The target is a SUKH-3 domain-containing protein from Clostridiaceae, possibly just one domain of it: MNIPNKVIECLTKSGWYSSRNIDISNYEEAYKSEGYKISETIIEFLKKFGGLDIIIPAFRRPECTDKVYIDPIRAINGIYRGNVLEYEERVGKSVVVIGETQNEQLVLIMDENGEVYAAFDNYLAKLGNNIYEALDTFCESKQPIEM

The starting design is a 72-residue minibinder: MTKEERRRLLKELSAASIAVAREGDEEAFEEVKRYVKELFGVDDFELRKDEDGIPFIVDKNGQLFFDAYFFR

Folding the sequences together gives this model.
Amino acid sequence: MNIPNKVIECLTKSGWYSSRNIDISNYEEAYKSEGYKISETIIEFLKKFGGLDIIIPAFRRPECTDKVYIDPIRAINGIYRGNVLEYEERVGKSVVVIGETQNEQLVLIMDENGEVYAAFDNYLAKLGNNIYEALDTFCESKQPIEM
Amino acid sequence: MTKEERRRLLKELSAASIAVAREGDEEAFEEVKRYVKELFGVDDFELRKDEDGIPFIVDKNGQLFFDAYFFR
């Protein structure tokens, strides 16, 4: 899979590197405490991307900037589990929250297969089949699949 | 501030922003300023609208921190 140059640039600026592998025991504890179940795919994602603050063009507003925090604890604290269960039903798969935008308006969620979605209130859209595609949706201002 | 109170304030901000964007409602703009201050602690912001009339709010550097799009 080719990762777009714009995505590589925003990741590198955030401090990401290909062999990144952080301790995620605090994330795992927070998920368990809140009743989330995480797949192996989600675990591997968090080891590589957890804790990053990624500057991107704002969602649907390419002339503006925003920031994505990959931070399960912050995301868990920003939304009730019950609201996430409603998104889970619409996705049709088990999901967890993985992050949010800087203004805390959009939550980022990931399903058991690593597919990424953006949500707020009744709004739900698929951003990509993995984190790289989701970041590219921001970087290239692509139309997401609204659900 | 609780999650429920934050959600309510965001809905109020959306409604006030729409009133400004569609009708130029000066009283609604005072509410926008109050809600932005309460939610984000910001006094210096710009309320814009897109071609569909949907309001959004940026800081002086162009960073987005509110978008009424998501309340549709």
């Amino acid at each position: 899979m080719n990762i777009p140059n714009k995505v590589i640039e925003c990741l590198t600026k955030s401090g990401w590197y290909s062999s990144r592998n952080i301790d995620i025991s605090n994330y795992e504890e927070a998920y368990k405490s809140e009743g989330y179940k995480i797949s192996e795919t989600i675990i591997e994602f968090l080891k590589k991307f957890g804790g990053l603050d990624i500057i991107i063009p704002a969602f649907r507003r390419p002339e503006c900037t925003d920031k994505v925090y990959i931070d399960p604890i912050r995301a868990i604290n920003g939304i009730y589990r019950g609201n996430v269960l409603e998104y889970e039903e619409r996705v049709g798969k088990s999901v967890v929250v993985i992050g949010e935008t800087q203004n805390e308006q959009l939550v980022l969620i990931m399903d058991e297969n690593g597919e990424v979605y953006a949500a707020f209130d009744n709004y739900l859209a698929k951003l990509g089949n993995n984190i790289y595609e989701a970041l590219d949706t921001f970087c290239e201002s692509k139309q997401p699949i609204e659900m | 501030m609780t999650k429920e109170e934050r959600r309510r304030l965001l809905k109020e901000l959306s409604a006030a922003s729409i009133a400004v964007a569609r009708e130029g409602d000066e009283e609604a703009f005072e509410e926008v300023k109050r809600y932005v201050k309460e939610l984000f602690g910001v006094d210096d912001f710009e309320l814009r609208k897109d071609e569909d009339g949907i309001p959004f709010i940026v800081d002086k550097n162009g960073q987005l921190f509110f978008d009424a799009y998501f309340f549709r």

The binder's first helix lies against target Asn77 to Tyr80, Glu104 and Phe120. Its strands and loops meet target Arg61, Cys64 and Thr65, while its aromatic tail rests on Phe59, Phe120 and Tyr123 of the target. All structures and binding effects here are computed, and none has been checked by experiment. Each round makes swaps in the best binder so far, called the template.

Problem: Binder Arg6 forms a salt bridge with target Glu104, and strand residue Phe56 packs against target Arg61 and Cys64. What does R6K/F56Q do?

Solution: Predicted binding is reduced. Lys6 keeps the bridge, but Gln56 leaves target Cys64, and binder Asp50 and Asp67 lose their bridges to target Arg61. A new hydrogen bond from Gln56 to that arginine apparently cannot compensate.

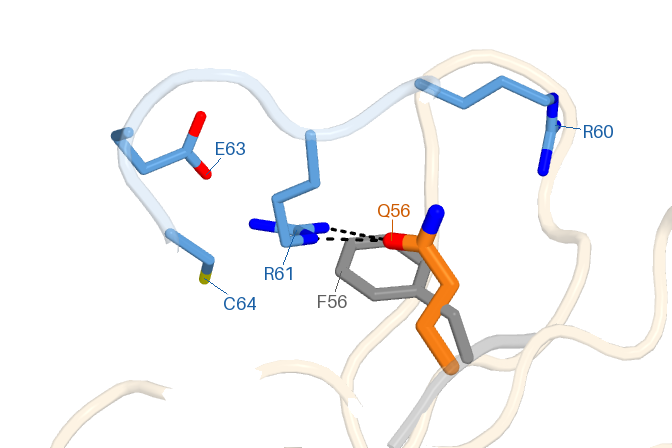
F56Q near target Arg61 and Cys64, with the old side chain gray, the new one orange and target residues blue. In every panel, a dashed line is a polar contact in that particular model; the text follows the consensus of the predictions, so the two can differ.

Problem: Binder loop residue Gln63 hydrogen-bonds to target Gln102, and the backbone of strand residue Phe65 to target Asn103. How does Q63N/F65L fare?

Solution: Computed binding goes up, and this becomes the template. Both smaller residues only graze the target, so the contacts do not explain the gain.

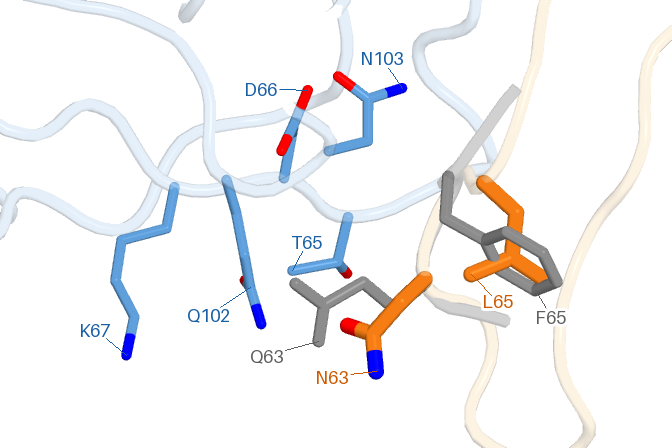
Q63N/F65L near target Thr65, Gln102 and Asn103.

Problem: Binder Phe40, in the second helix, brushes target Asn103, and Arg48, in the first strand, brushes target Glu63. What follows from F40Y/R48F?

Solution: Predicted binding is improved, and both swaps are carried forward. Neither new residue makes a firm contact, but binder Leu64 and Asp67 now reach target Gln102, and Phe66 packs on target Gln105. The benefit may be indirect, through how the binder sits.

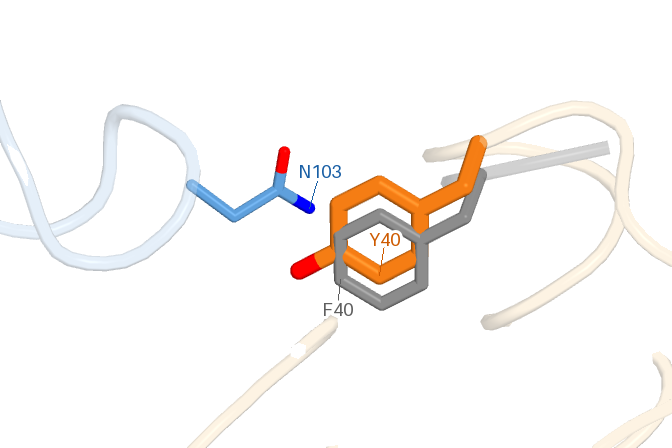
F40Y beside target Asn103.

Problem: Binder Phe56 covers target Arg61 and Cys64, while tail residue Tyr69 packs on target Arg60 and Tyr123 and hydrogen-bonds to Glu146. What about F56W/Y69V?

Solution: Computed binding goes down sharply. Trp56 retains only target Arg61, and Val69 scarcely touches anything. Valine has neither tyrosine's reach nor its hydroxyl, which probably contributes.

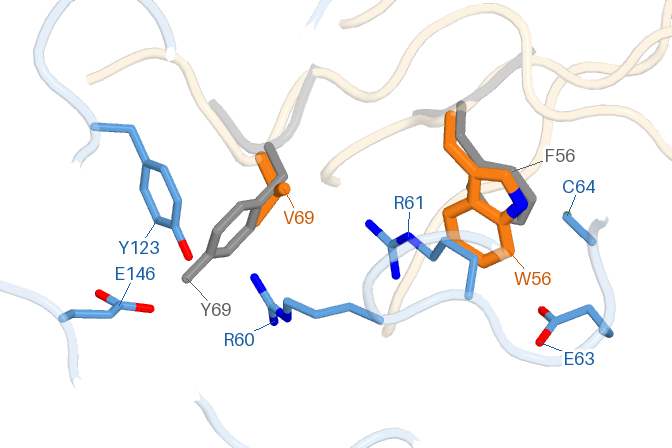
F56W/Y69V with target Arg60, Arg61, Cys64, Tyr123 and Glu146.

Problem: Binder Arg7, in the first helix, pairs with target Asp121. Loop residue Leu64 packs on target Ala58 and Gln102 and bonds backbone to backbone with Thr65. What does R7S/L64V change?

Solution: This is expected to be a weaker binder. Ser7 loses the salt bridge, and the shorter Val64 trades target Gln102 for Cys64. Either change could be responsible.

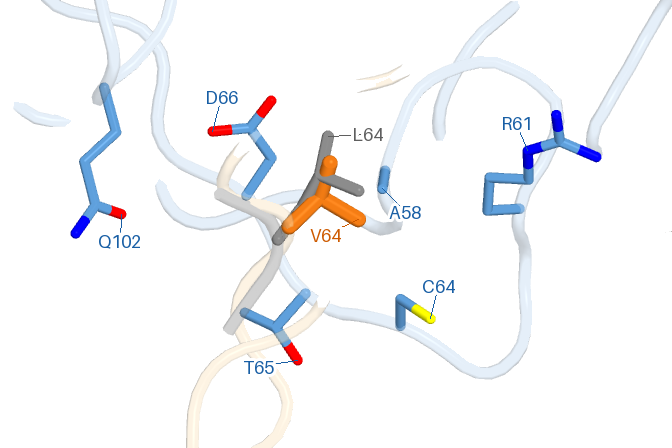
L64V among target Ala58, Cys64, Thr65 and Gln102.

Problem: Binder Phe56 rests on target Arg61 and Cys64, and loop residue Gly62 shares a backbone hydrogen bond with target Thr65. What is the effect of F56W/G62E?

Solution: The pair is predicted to diminish binding greatly. Trp56 moves from target Cys64 toward Arg60, Glu62 loses the backbone bond, and binder Asp50 releases target Arg61. The loop may need a backbone shape that glycine adopts easily.

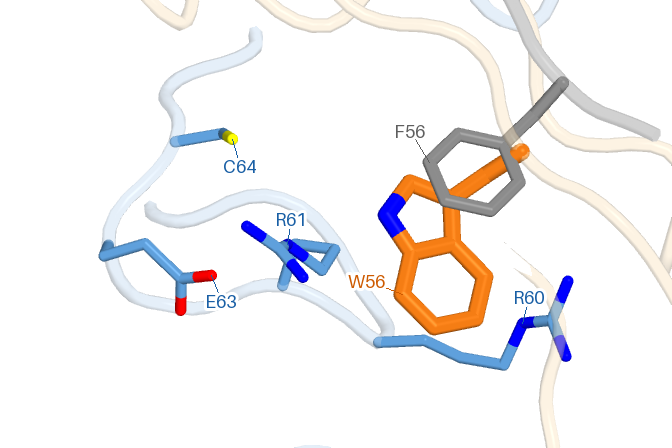
F56W near target Arg60, Arg61 and Cys64.

Problem: Binder Leu64 touches target Ala58 and Gln102, and Tyr69 touches target Arg60, Tyr123 and Glu146. How does L64Y/Y69W compare?

Solution: Predicted binding is much reduced. Tyr64 adds contacts, including a hydrogen bond to the backbone of target Phe59, but Trp69 loses the bond to target Glu146 and binder Phe56 leaves target Cys64. The larger rings may unsettle their neighbours.

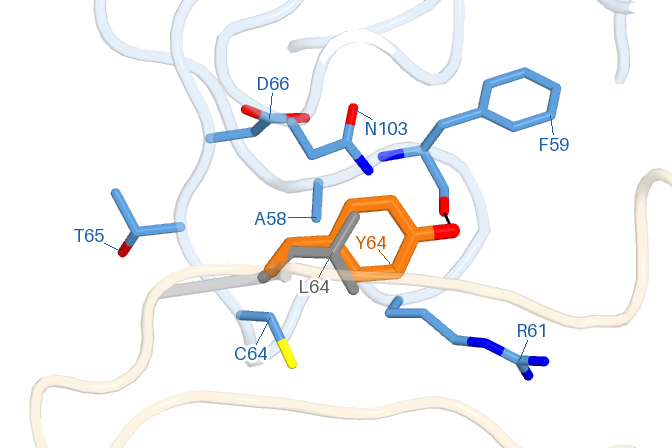
L64Y with target Ala58, Phe59, Arg61 and Asp66.

Problem: Binder Arg6 now only skims target Asn103 to Gln105, while Asp50, in the first strand, bridges target Arg60 and Arg61. What happens with R6D/D50T?

Solution: Computed binding drops steeply. Asp6 makes no lasting contact, Thr50 merely packs on target Arg60, and binder Asp67 also loses its bridge to target Arg61. Leaving these arginines without acidic partners is a likely cause.

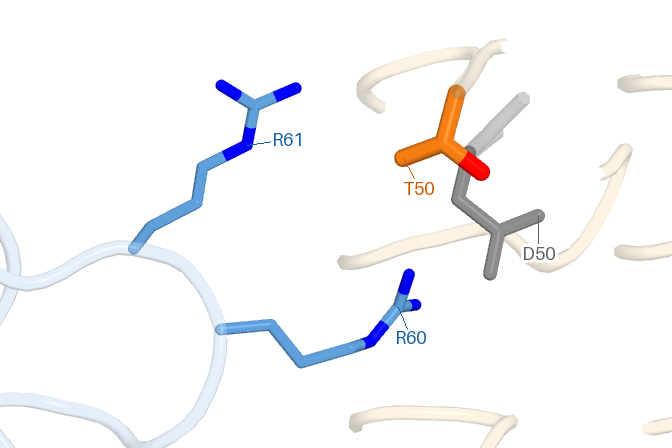
D50T facing target Arg60 and Arg61.

Problem: Binder Glu4, in the first helix, lies on target Tyr80, and Leu64 on target Ala58 and Gln102. What comes of E4D/L64M?

Solution: Predicted binding is essentially unchanged, and the template stays. Asp4 still meets target Tyr80, while Met64 keeps the backbone bond and packs on target Ala58, Arg61, Cys64 and Asp66. A flexible hydrophobic chain seems a fair substitute for leucine.

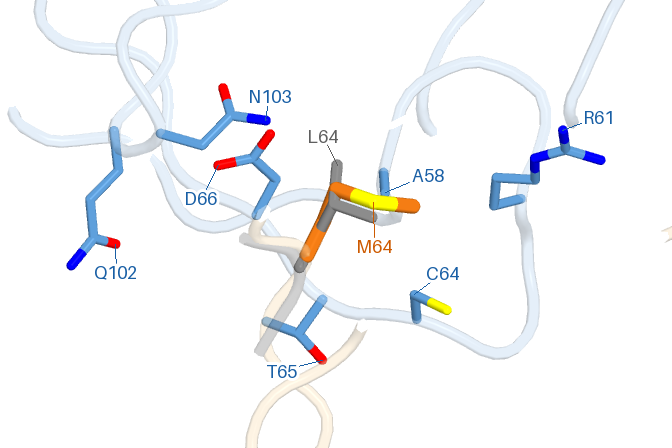
L64M among target Ala58, Arg61, Cys64 and Asp66.

Problem: In the binder's tail, Tyr69 contacts target Arg60, Tyr123 and Glu146, and Phe71 contacts target Phe120. What does Y69L/F71S do?

Solution: A weaker binder is expected. Leu69 packs on target Phe59 and Arg60 but misses Tyr123 and Glu146, and Ser71 offers target Phe120 little surface. Losing two aromatic rings plausibly loosens the tail.

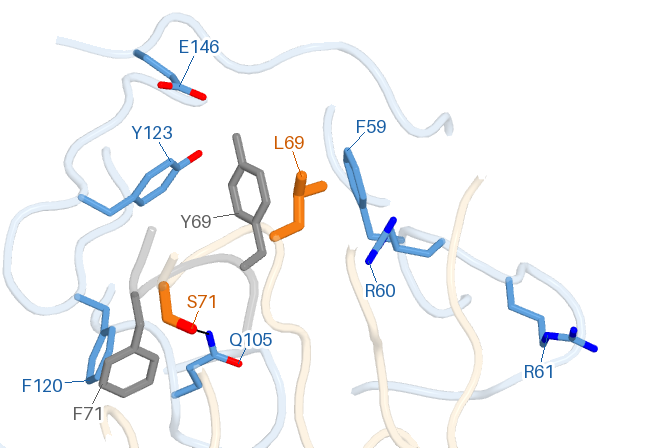
Y69L/F71S with target Phe59, Arg60, Phe120, Tyr123 and Glu146.

Problem: Binder Asn63 grazes target Thr65, and in this template the backbone of Leu65 hydrogen-bonds to target Asn103. How does N63S/L65I fare?

Solution: Computed binding goes down. Ser63 gains a hydrogen bond to target Thr65, but Ile65 loses its backbone bond, and binder Leu64 and Asp67 let go of target Gln102. Isoleucine's branching near the backbone may shift the strand.

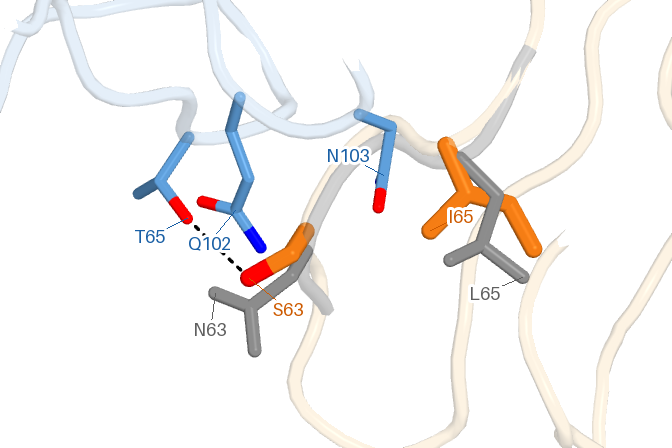
N63S/L65I near target Thr65, Gln102 and Asn103.

Problem: Binder Leu64 packs on target Ala58 and Gln102. Asp67, in the third strand, bridges target Arg61 and hydrogen-bonds to Gln102 and, through its backbone, Gln105. What about L64Q/D67E?

Solution: Predicted binding falls a long way. Glu67 bridges target Arg60 and Arg61, yet both new residues miss target Gln102. Charge alone seems insufficient: the longer acid, the polar residue at 64, or both may fit poorly.

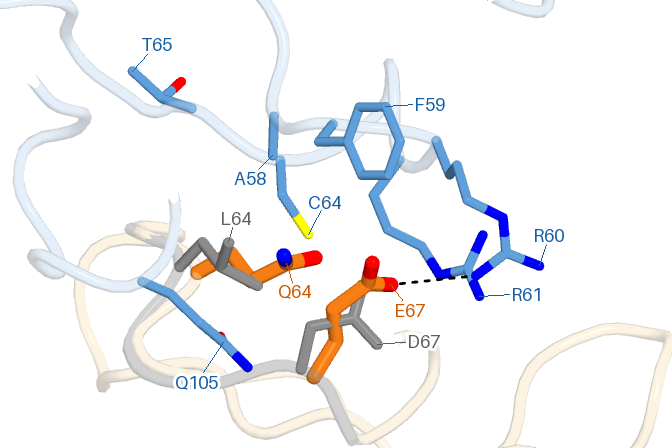
L64Q/D67E with target Ala58, Arg60, Arg61 and Gln105.

Problem: Binder Asn63 sits lightly against target Thr65, and Asp67 engages target Arg61, Gln102 and Gln105. What follows from N63Q/D67K?

Solution: This is expected to be a far weaker binder. Gln63 bonds to target Thr65 and Lys67 to the backbone of target Phe59, but the binder shifts, and both 50 and 67 lose their bridges to target Arg61. A positive charge beside the arginines is the likely trouble.

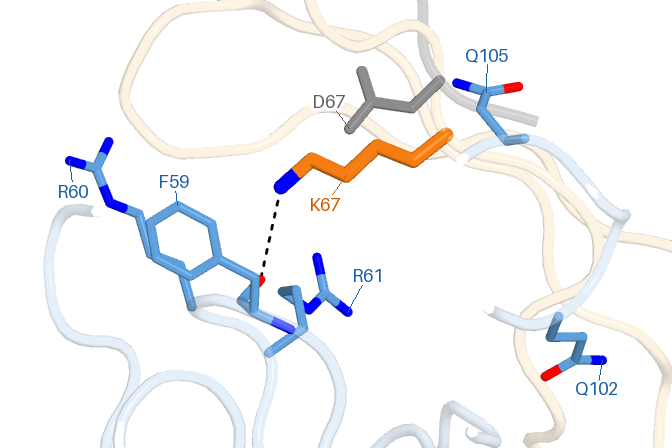
D67K near target Phe59, Arg60 and Arg61.

Problem: Binder Glu4 packs on target Tyr80, and Phe56 on target Arg61 and Cys64. What is the effect of E4N/F56W?

Solution: The swaps are predicted to diminish binding. Both keep those contacts and Trp56 adds target Glu63, but binder Asp50 stops packing on target Arg61. That packing disappears in every Trp56 design, suggesting crowding, though the swap never appears alone.

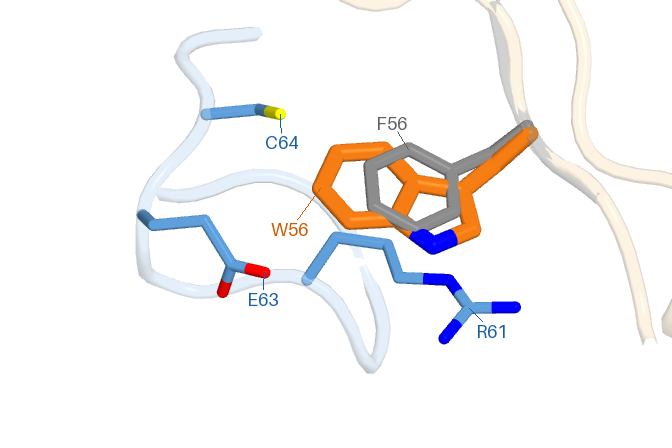
F56W against target Arg61, Glu63 and Cys64.

Problem: Binder Leu10, in the first helix, packs on target Phe120, and Asp50 bridges target Arg60 and Arg61. How does L10S/D50E compare?

Solution: Computed binding goes far down. Ser10 loses contact, Glu50 bridges only target Arg61, and binder Asp67 loses its own bridge there. Lost hydrophobic cover and an overlong acid may both matter.

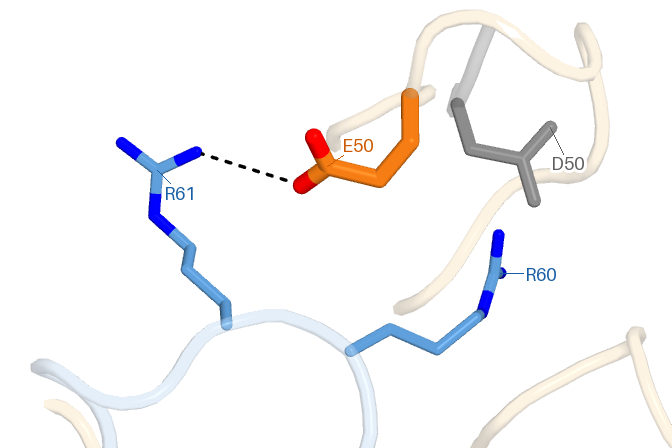
D50E beside target Arg60 and Arg61.

Problem: Binder Glu4 rests on target Tyr80, and Arg6 has only glancing contact with target Asn103 to Gln105. What does E4A/R6Y change?

Solution: Predicted binding is reduced. Ala4 hardly reaches target Tyr80, and Tyr6 stays as peripheral as the arginine. The lost packing, or the lost positive charge near target Glu104, could account for it.

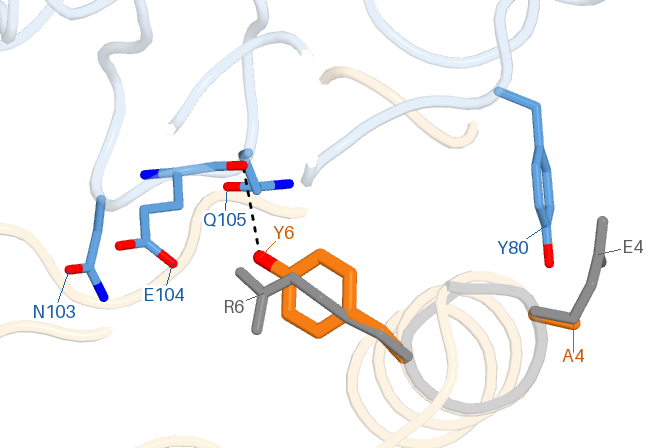
E4A/R6Y near target Tyr80, Asn103, Glu104 and Gln105.

Problem: Binder Tyr40 brushes target Asn103, while Leu64 packs on target Ala58 and Gln102 and bonds to the Thr65 backbone. What happens with Y40L/L64D?

Solution: A much weaker binder is expected. Leu40 has no stable contact, and Asp64 gives up the packing and backbone bond while sitting close to target Asp66. Repulsion between the two acids probably contributes.

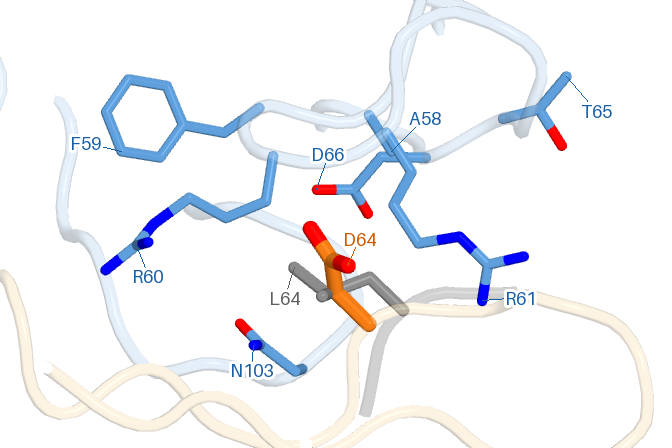
L64D near target Ala58, Thr65 and Asp66.

Problem: Binder strand residue Phe66 packs on target Gln105, and Phe71 on target Phe120. What comes of F66I/F71Y?

Solution: Computed binding goes down. Ile66 keeps its contact, but Tyr71 leaves target Phe120, and binder Leu64 and Asp67 lose target Gln102. The added hydroxyl may suit that hydrophobic spot poorly.

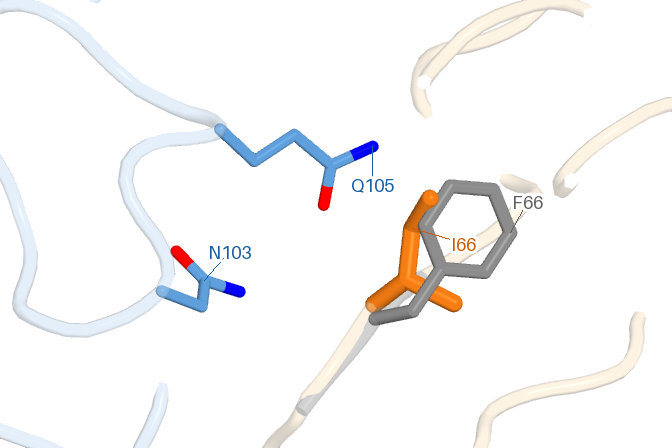
F66I beside target Asn103 and Gln105.

The best design is the template from round 3, carrying F40Y/R48F/Q63N/F65L. Its predicted binding is much improved over the start, and its interface is modelled with confidence: MTKEERRRLLKELSAASIAVAREGDEEAFEEVKRYVKELYGVDDFELFKDEDGIPFIVDKNGNLLFDAYFFR

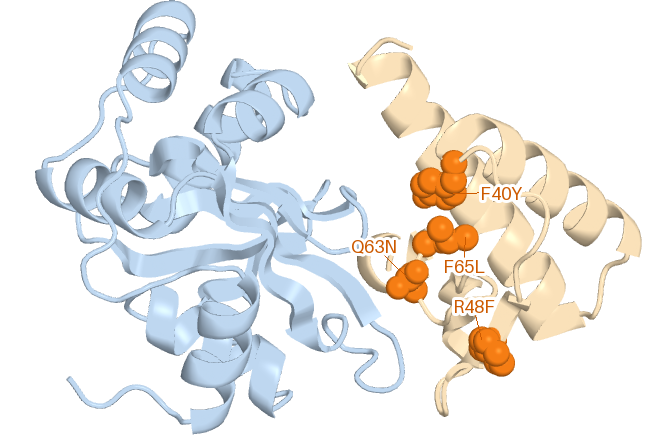
The final complex, target pale blue and binder pale orange, with side chains that differ from the start as orange spheres.

Because the swaps come in pairs, preferences at single positions remain inferences. The predictions favor short acids at binder positions 50 and 67, facing target Arg60 and Arg61, with phenylalanine at 56 covering target Arg61 and Cys64. They favor glycine at 62 and leucine or methionine at 64, both positions bonding to the backbone of target Thr65. On the target's aromatic patch of Phe59, Phe120 and Tyr123, they favor binder Leu10, Tyr69, Phe71 and the never-varied Phe70, with the tyrosine also reaching target Glu146. Binder Arg7 supplies a partner for target Asp121. The gains come from Tyr40, Phe48, Asn63 and Leu65, whose side chains lie at or beyond the edge of the interface.

The predictions argue against positive charge at binder position 67, polar or bulky aromatic residues at 64, tryptophan at 56, and removing the tail's rings. They also caution against judging by added contacts, since several designs gain hydrogen bonds or salt bridges and are still expected to bind less well.